Tuning an antibody Fv against a turtle CARD domain

The starting design was an antibody Fv that lay across a mostly helical face of its target, a CARD domain-containing protein from Testudinoidea. All structures and binding outcomes described here were predicted by a model, not measured.

Target: FRHSLTILLNPAGSGGKGQQPEPSDSATGKEEEHFVDRYRVQLIERTTPVEPILDLLHGTVLDNEQYQTIRSGSTSQEKMRKLYQLMPSWNKKCKDQFYEALKAKNRFLIEDLEGN

Starting design: VH: DVQLQESGPSLVKPSQTLSLTCSVTGDPGSSDDWSWIRKFPGNRLEYMGFVFGRYLIFYNPSLKSRISITRDTSKNQYYLDLNSVTTEDTATYYCANVDLDYWGQGTLVTVSA VL: DIVLTQSPATLSVTPGNSVSLSCRASQSISSYLHWYQQKSHESPRLLIKYVSQSVSGIPSRFSGSGSGTDFTLSINSVETEDFGMYFCQQDYGLVDTFGGGTKLEIK

This is the structural model for those sequences.
């Protein structure tokens, strides 16, 4: 999760698969899409406020430069889009931490997406 | 039904560390998201911090140099340490889940010489 | 920190009458406001979540309304077991905060 992921280029555009979960796999699959990838569009559109989530990830998932860059977004959606530009370089541990921060600060949204 | 119970000393001297344990009993389902809250004389409530999931820890910035929240998942316990206490830390201390819908009974801690 | 200001500090009411308790936030918190009751020697009890959502086991005489910065807890036909302290709480910001409370007491 450091800048050594200099490939910042472009994972963009292909992020989450939209909301097409494929449930045909009763857990034998190796297609375990992470929650934050699965719900990318809805998380970008609906997560507010974003700054508390960034504060929770600062120093663990986000280094200081990444944190400041994301905070510079003018809207919640812009901040989330900047955060998701880093996502392709994250391993599962980073995504788990992001999920935990979302669940800790946006319980209602996360419960809604998990199907209540 | 989940029960939370705080334990620890009821009297602590200034400059010492206040240490409390929260024990979870019953059928908690998941026991990975715990917080501490305190209520001062005069009914002011203060959120102190939480541990959540495998990785997330948060401390209220007003306490960050003095507070530590840890847990032992094998015992279903989590702990509050608040160092360098003063009489202003006298309060009833509650453990709760992060969503604040399950609370312990609270334990009064008095900081006095 | 987001400051929640509750008013009035004390509200005296005769059982059977209805009351409204106010909570005002120092900035918009959307709908991230929750209400708790705390009786003497008890832990806080969640009454209403997310401004107006009911909580299992809470009497229907409790209801909530508002948005943004102004929020209200309403109690229709107050009963004797309703007397005690009431707190609002927000979890919109990084640090959860609570209002200073309203004491509901018998007139």
């Amino acid at each position: 999760f450091r800048h050594s992921l200099t490939i910042l280029l472009n994972p963009a555009g292909s992020g989450g698969k939209g909301q097409q979960p494929e449930p045909s796999d009763s857990a034998t699959g190796k297609e375990e899409e992470h929650f934050v990838d699965r719900y990318r569009v809805q998380l970008i559109e609906r997560t507010t406020p974003v700054e508390p989530i960034l504060d929770l990830l600062h120093g663990t998932v986000l280094d200081n430069e990444q944190y400041q860059t994301i905070r510079s977004g003018s809207t919640s959606q812009e901040k989330m889009r900047k955060l998701y530009q880093l996502m392709p370089s994250w391993n599962k541990k980073c995504k788990d931490q992001f999920y935990e921060a979302l669940k800790a600060k946006n319980r209602f949204l996360i419960e809604d997406l998990e199907g209540n | 039904d989940v029960q939370l119970q705080e334990s620890g000393p009821s009297l602590v001297k200034p400059s010492q560390t206040l240490s409390l344990t929260c024990s979870v009993t019953g059928d908690p389902g998941s026991s990975d998201d715990w917080s501490w809250i305190r209520k001062f004389p005069g009914n002011r409530l203060e959120y102190m911090g939480f541990v959540f999931g495998r990785y997330l820890i948060f401390y209220n910035p007003s306490l960050k140099s003095r507070i530590s929240i840890t847990r032992d998942t094998s015992k279903n316990q989590y702990y509050l340490d608040l160092n360098s206490v003063t009489t202003e830390d006298t309060a009833t201390y509650y453990c709760a889940n992060v969503d604040l819908d399950y609370w312990g009974q609270g334990t009064l801690v008095t900081v006095s010489a | 920190d987001i400051v929640l200001t509750q008013s009035p500090a004390t509200l005296s009411v005769t059982p059977g009458n209805s009351v409204s308790l106010s909570c005002r936030a120092s900035q918009s918190i959307s709908s991230y406001l929750h209400w708790y009751q705390q009786k003497s020697h008890e832990s806080p009890r969640l009454l209403i979540k997310y401004v107006s959502q009911s909580v299992s086991g809470i009497p229907s005489r409790f209801s909530g309304s508002g948005s943004g910065t102004d929020f209200t807890l309403s109690i229709n036909s107050v009963e004797t077991e309703d007397f005690g302290m009431y707190f609002c709480q927000q979890d919109y910001g990084l640090v959860d905060t609570f209002g200073g409370g309203t004491k509901l007491e018998i007139k």

Numbering runs sequentially along each chain. Antibody residues are marked VH or VL, and unmarked residues belong to the target.

CDR-H2 supplied a broad, largely aromatic surface. VH F50, VH F52, VH Y55, VH L56 and VH F58 together covered target L56 and the helix running from K93 to A104. The light chain reached the loop at T48 and P49 and surrounded K105. Salt bridges joined VL D96 to K105 and VH D99 to R107.

The first candidate combined VH V98F with VL Y50L/L94Y. VH V98 had grazed A104, VL Y50 had rested on F108, and VL L94 had lain against D55 and L56 with its backbone hydrogen bonded to K105. The modelled interface deteriorated, so the starting design remained the parent sequence, the best design so far and the basis for the next candidate. In a shifted pose, VH F98 reached R2 and A104, but VL L50 hardly met F108 and VL Y94 kept only D55. The light chain's losses may have outweighed the new contacts.

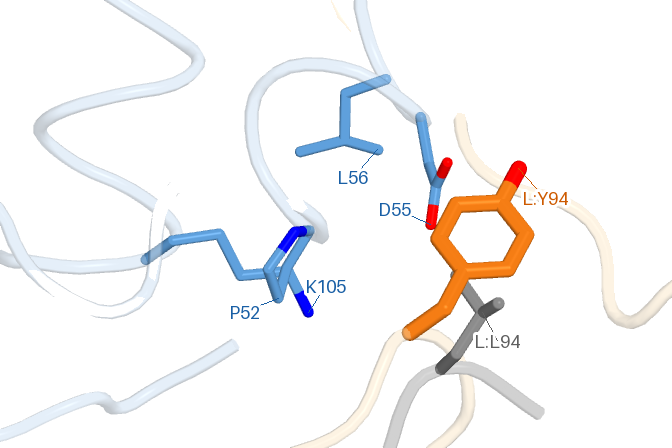
VL L94Y near target P52, D55, L56 and K105, with the old side chain in gray, the new one in orange and target residues in blue. Throughout, dashed lines are the polar contacts of just the one model drawn; the text goes by what most predictions agree on, which may be fewer bonds.

Next came VL Y32R in CDR-L1, where the tyrosine had hydrogen bonded to N106 and the backbone of T48. This candidate came out far ahead in the prediction and became the parent sequence. Arginine kept both interactions and added a bond to the backbone of K105. Its long side chain ends in several hydrogen bond donors, which probably let it bridge carbonyls on separate stretches of the target.

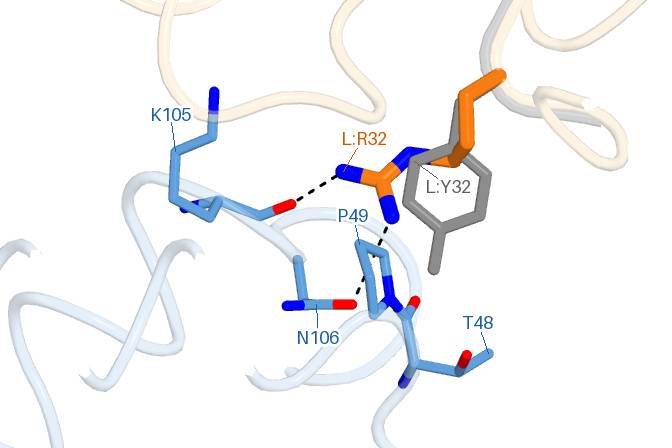
VL Y32R beside target T48, P49, K105 and N106.

VH R54K/L56V was then paired with VL S30D. Both VH residues had bonded to E100 through their backbones, and VH L56 had also nestled against target L56, E100 and A101. VL S30 had no lasting contact. The predicted effect was positive, and all three substitutions were carried forward. The VH contacts survived, VL D30 brushed T48, and VH D99 no longer sat close to the like-charged E111. That relief may have helped, but the contacts singled out no one substitution.

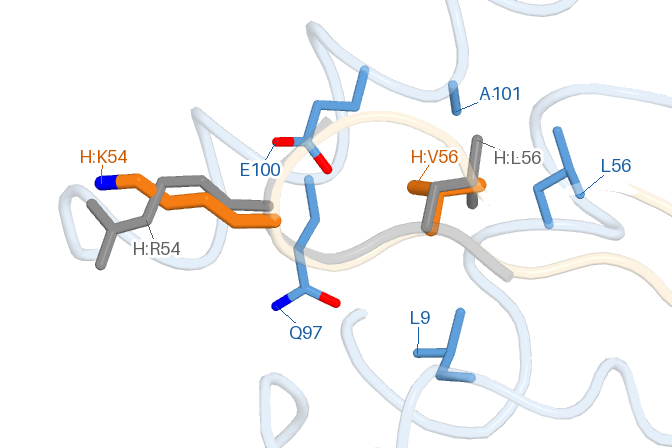
VH R54K/L56V near target L56, Q97, E100 and A101, with the old binder laid onto the new pose.

Another candidate joined VH I57P to VL R32E/L94E. VH I57 had touched N10, VL R32 had bonded to T48, K105 and N106, and VL L94 had met P52, D55, L56 and K105. The modelled interface deteriorated sharply, and the candidate was dropped. The antibody could not be placed reliably, so explanations are tentative. A glutamate side chain cannot donate arginine's hydrogen bonds, and proline may have distorted CDR-H2.

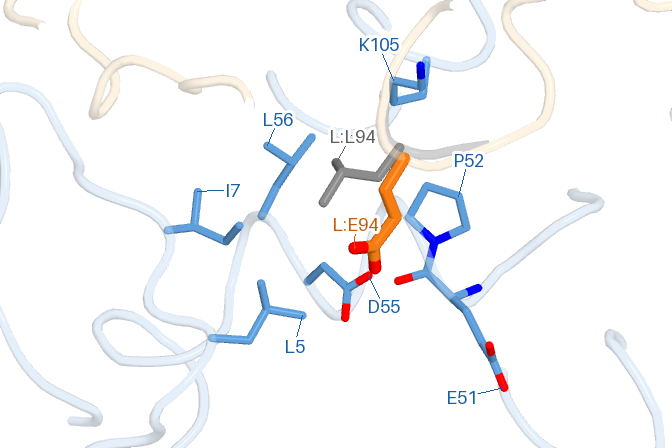
VL L94E laid onto the earlier pose, near target E51, P52, D55, L56 and K105.

VH Y59H replaced a CDR-H2 tyrosine that had leaned on L8. The prediction was essentially unchanged, and the parent sequence stayed. Histidine made no persistent contact, suggesting that this touch near the target's N terminus contributed little.

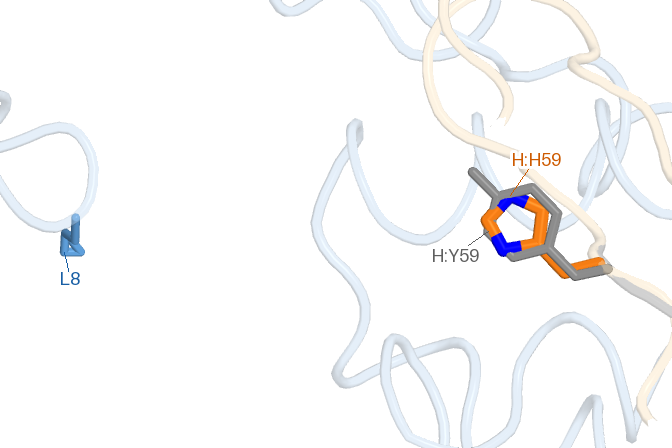
VH Y59H beside target L8.

VH D33G/V98H came with VL V95P. VH D33, in CDR-H1, had formed a salt bridge with R107, VH V98 in CDR-H3 had only skimmed A104, and VL V95 had no regular partner. The modelled interface improved, making this the new parent sequence. VH H98 settled against A104 and hydrogen bonded to its backbone, while VH G33 and VL P95 made no stable contact. As the pose shifted, K105 traded its salt bridge with VL D96 and its bond to the VL L94 backbone for a bond to the VL D91 backbone. Histidine's mix of packing and polar bonding was a plausible contributor, though it was not tested alone.

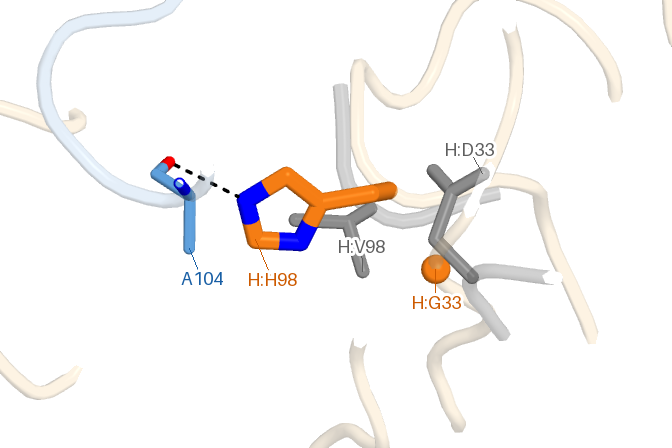
VH D33G/V98H with target A104, the old binder laid onto the new pose.

The following candidate carried VH F52Y and VL Y92L/G93R. VH F52 had covered E100, K103 and A104, VL Y92 had rested on P49, and the VL G93 backbone had bonded to K105. It came out behind in the prediction and was set aside. VH Y52 kept the same partners, and VL L92 added P52. VL R93 engaged E51, D55 and Y67 instead of K105 and came near the positive R71. The shifted pose also broke the bonds from VL R32 to T48 and VL D91 to K105, perhaps costing more than the new contacts repaid.

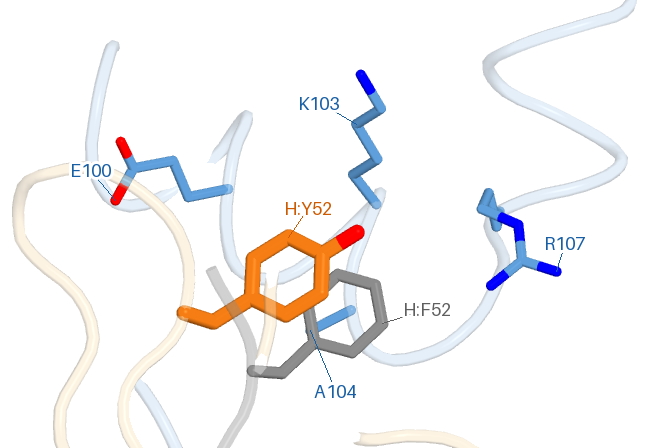
VH F52Y among target E100, K103, A104 and R107.

VH F50I/G53I/K54L fell entirely within CDR-H2. VH F50 had contacted L56 and A104, VH G53 had lightly met E100, and the VH K54 backbone had bonded to that glutamate. The predicted effect was strongly negative, and nothing was kept. No dependable pose emerged to explain why, although a branched side chain in place of glycine might have disrupted the loop's turn.

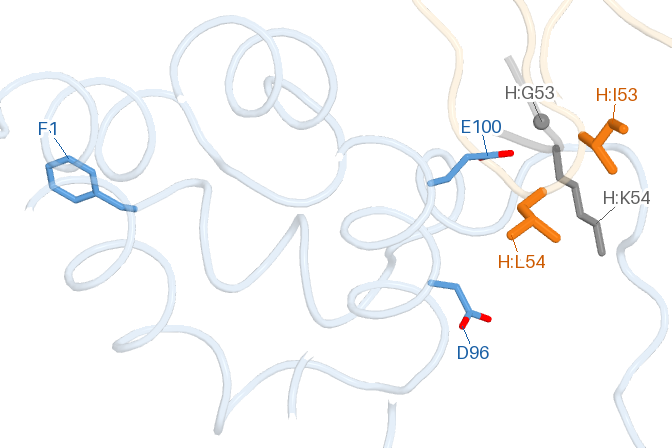
VH G53I/K54L near target F1, D96 and E100.

VL R32K/G93D/L94D changed three neighbors of K105. VL R32 had bridged the T48 and K105 backbones, VL G93 had bonded to K105, and VL L94 had sat against P52, L56 and K105. The modelled interface deteriorated, leaving the parent sequence in place. The pose moved and VL D94 formed a salt bridge with K105, but VL K32 lost T48, and the backbone bonds from VL positions 91 and 93 disappeared. Charge pairing apparently could not replace that network.

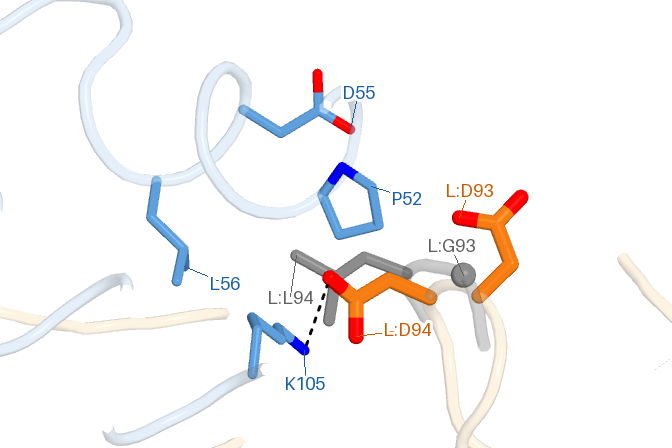
VL G93D/L94D near target P52, D55, L56 and K105.

VH Y55G was tried with VL R32Y/D91T. VH Y55 had stretched along K93, D96, Q97 and E100, with a backbone bond to E100. VL R32 had linked T48 and K105, and the VL D91 backbone had held K105. The candidate finished far behind in the prediction and was discarded. In the shifted pose, VH G55 scarcely reached Q97, and VH V56 lost its E100 bond and A101 contact. VL Y32 met T48 and P49 but not K105, while VL T91 kept its bond. Removing the VH ring and the VL arginine probably both hurt.

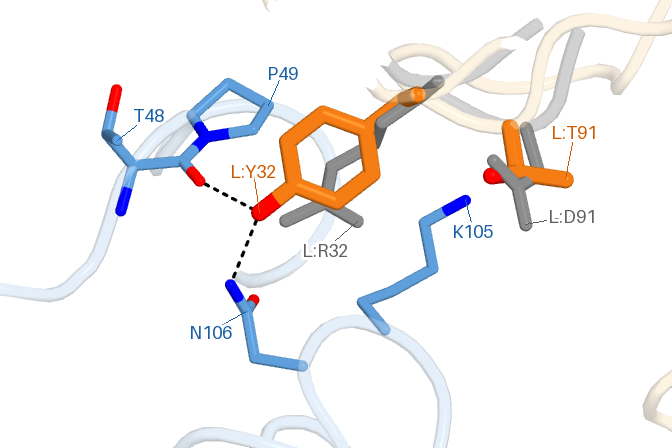
VL R32Y/D91T beside target T48, P49, K105 and N106.

VH Y55M with VL R32K/L94E replaced the tyrosine along the K93 to E100 helix, the arginine between T48 and K105, and the leucine against P52, L56 and K105. The predicted effect was heavily negative, so the parent sequence stood. The pose shifted, and VH M55 kept D96, Q97 and the backbone bond but covered less of the helix. VL K32 made only glancing contacts, and VL E94 paired with K105 but left L56. Again, a new salt bridge seemed a poor exchange for packing and hydrogen bonds.

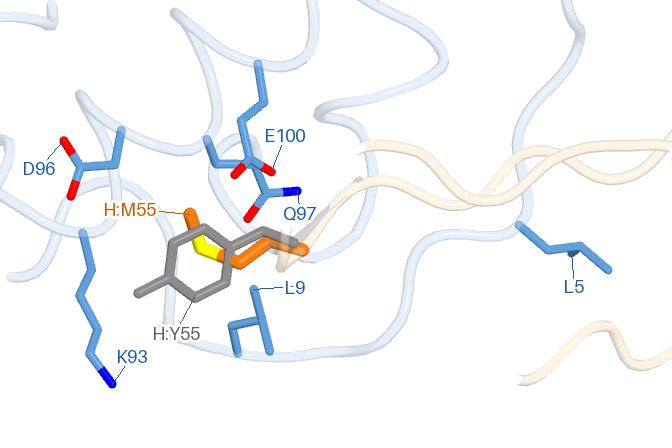
VH Y55M near target K93, D96, Q97 and E100.

VH Y55K changed only the tyrosine spanning K93, D96, Q97 and E100. It came out behind in the prediction and was not retained. Lysine preserved the backbone bond to E100 but lay against Q97 alone, forming no salt bridge with the nearby acids. This suggested that the ring's broad surface mattered more than a complementary charge.

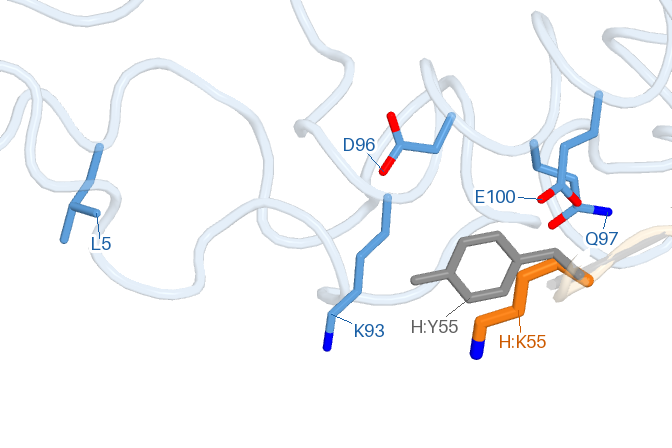
VH Y55K near target K93, D96, Q97 and E100.

VH D99G removed the CDR-H3 side chain that had paired with R107. The modelled interface fared about the same, and the parent sequence was kept. Glycine had no lasting contact, so the salt bridge appeared dispensable, perhaps because water competes well for surface charges.

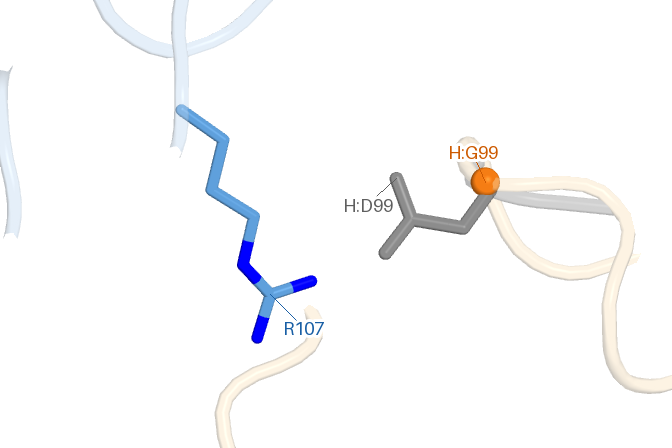
VH D99G beside target R107.

VH Y55D was combined with VL Y92M/D96W. VH Y55 had lain along the helix, VL Y92 had covered P49, and VL D96 had only brushed K105. A large deterioration in the modelled interface ruled the candidate out. The antibody took a different pose, with VH D55 disengaged, VL M92 at E51 and R71, and VL W96 grazing target D55. Repulsion of the new aspartate by target D96 and E100 may have compounded the loss of the ring.

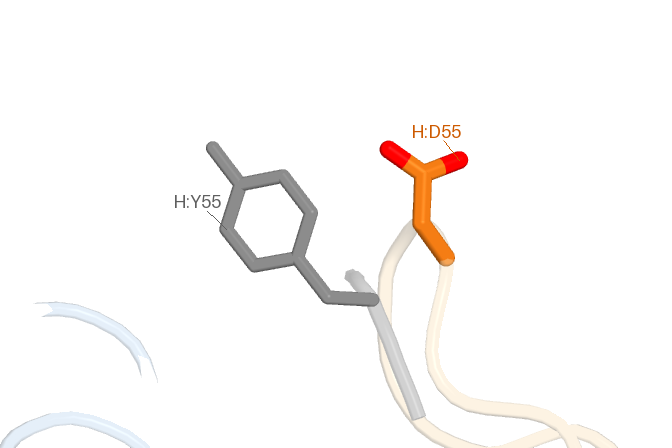
VH Y55D, with the old binder laid onto the new pose and no target residue close enough to draw.

In VH F52R/K54E/D99L, the original residues had respectively covered E100, K103 and A104, made a backbone bond to E100, and paired with R107. This candidate fell far behind in the prediction and was rejected. Its placement was too uncertain to read contacts from. Arginine near K103 and glutamate near E100 could each have brought like charges together.

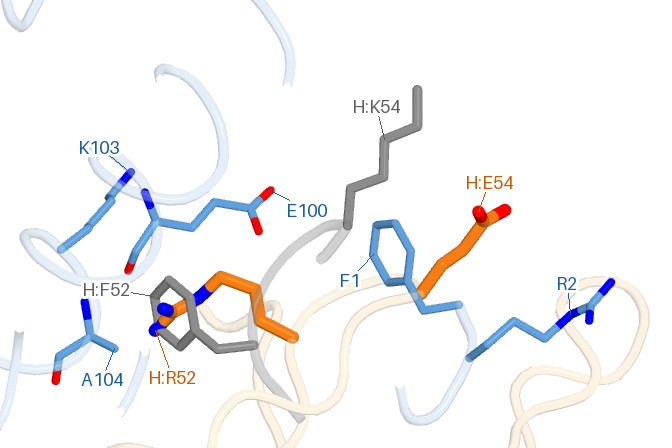
VH F52R/K54E laid onto the earlier pose, near target E100, K103 and A104.

VH F52L/D99W with VL L94F altered the ring over E100, K103 and A104, the partner of R107, and the leucine against P52, L56 and K105. The predicted effect was strongly negative, and the parent sequence held. VH L52 and VL F94 retained those neighbors, and VH W99 bonded to the K103 and A104 backbones. New salt bridges formed too, but the shifted pose separated VH V56 from A101, VH F58 from L56 and VL R32 from T48. The added bulk may have levered the antibody off its established contacts.

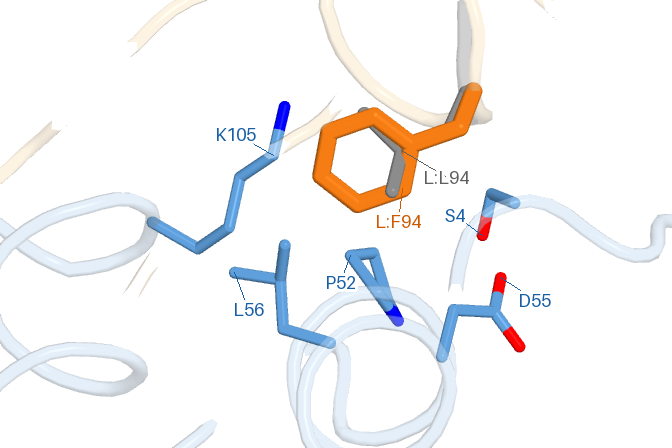
VL L94F near target P52, D55, L56 and K105, with the old binder laid onto the new pose.

The best design overall carried VH D33G/R54K/L56V/V98H and VL S30D/Y32R/V95P. It came out far ahead of the starting design in the prediction, with a confidently modelled interface.

Final design: VH: DVQLQESGPSLVKPSQTLSLTCSVTGDPGSSDGWSWIRKFPGNRLEYMGFVFGKYVIFYNPSLKSRISITRDTSKNQYYLDLNSVTTEDTATYYCANHDLDYWGQGTLVTVSA VL: DIVLTQSPATLSVTPGNSVSLSCRASQSIDSRLHWYQQKSHESPRLLIKYVSQSVSGIPSRFSGSGSGTDFTLSINSVETEDFGMYFCQQDYGLPDTFGGGTKLEIK

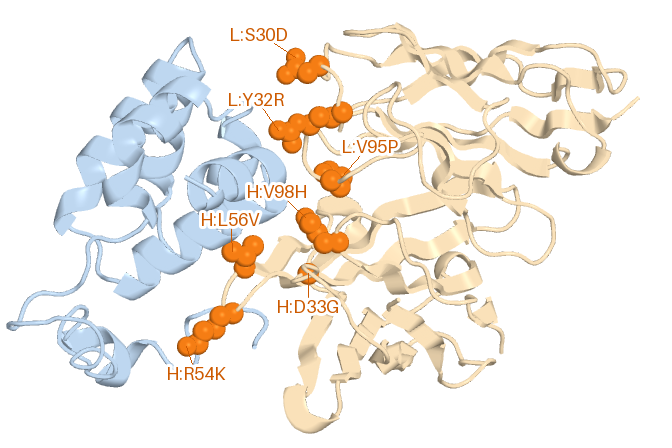
The final complex, with the target in pale blue, the binder in pale orange and side chains that differ from the start as orange spheres.

Against this target, the predictions most clearly favored arginine at VL 32, bridging the T48 and K105 backbones, and tyrosine at VH 55, covering the helix from K93 to E100. Single substitutions supported both. With less direct evidence, they favored phenylalanines at VH 50, 52 and 58, aliphatic side chains at VH 56 and VL 94 against target L56, and histidine at VH 98 against A104. They also favored preserving the backbone bonds from CDR-H2 to E100 and from CDR-L3 to K105, along with the glycines at VH 53 and VL 93. The salt bridge from VH 99 to R107 seemed optional. The changes to avoid, judging from combined substitutions, were acidic or aromatic side chains at VL 94 and new charge pairs gained at the expense of packing and backbone hydrogen bonds.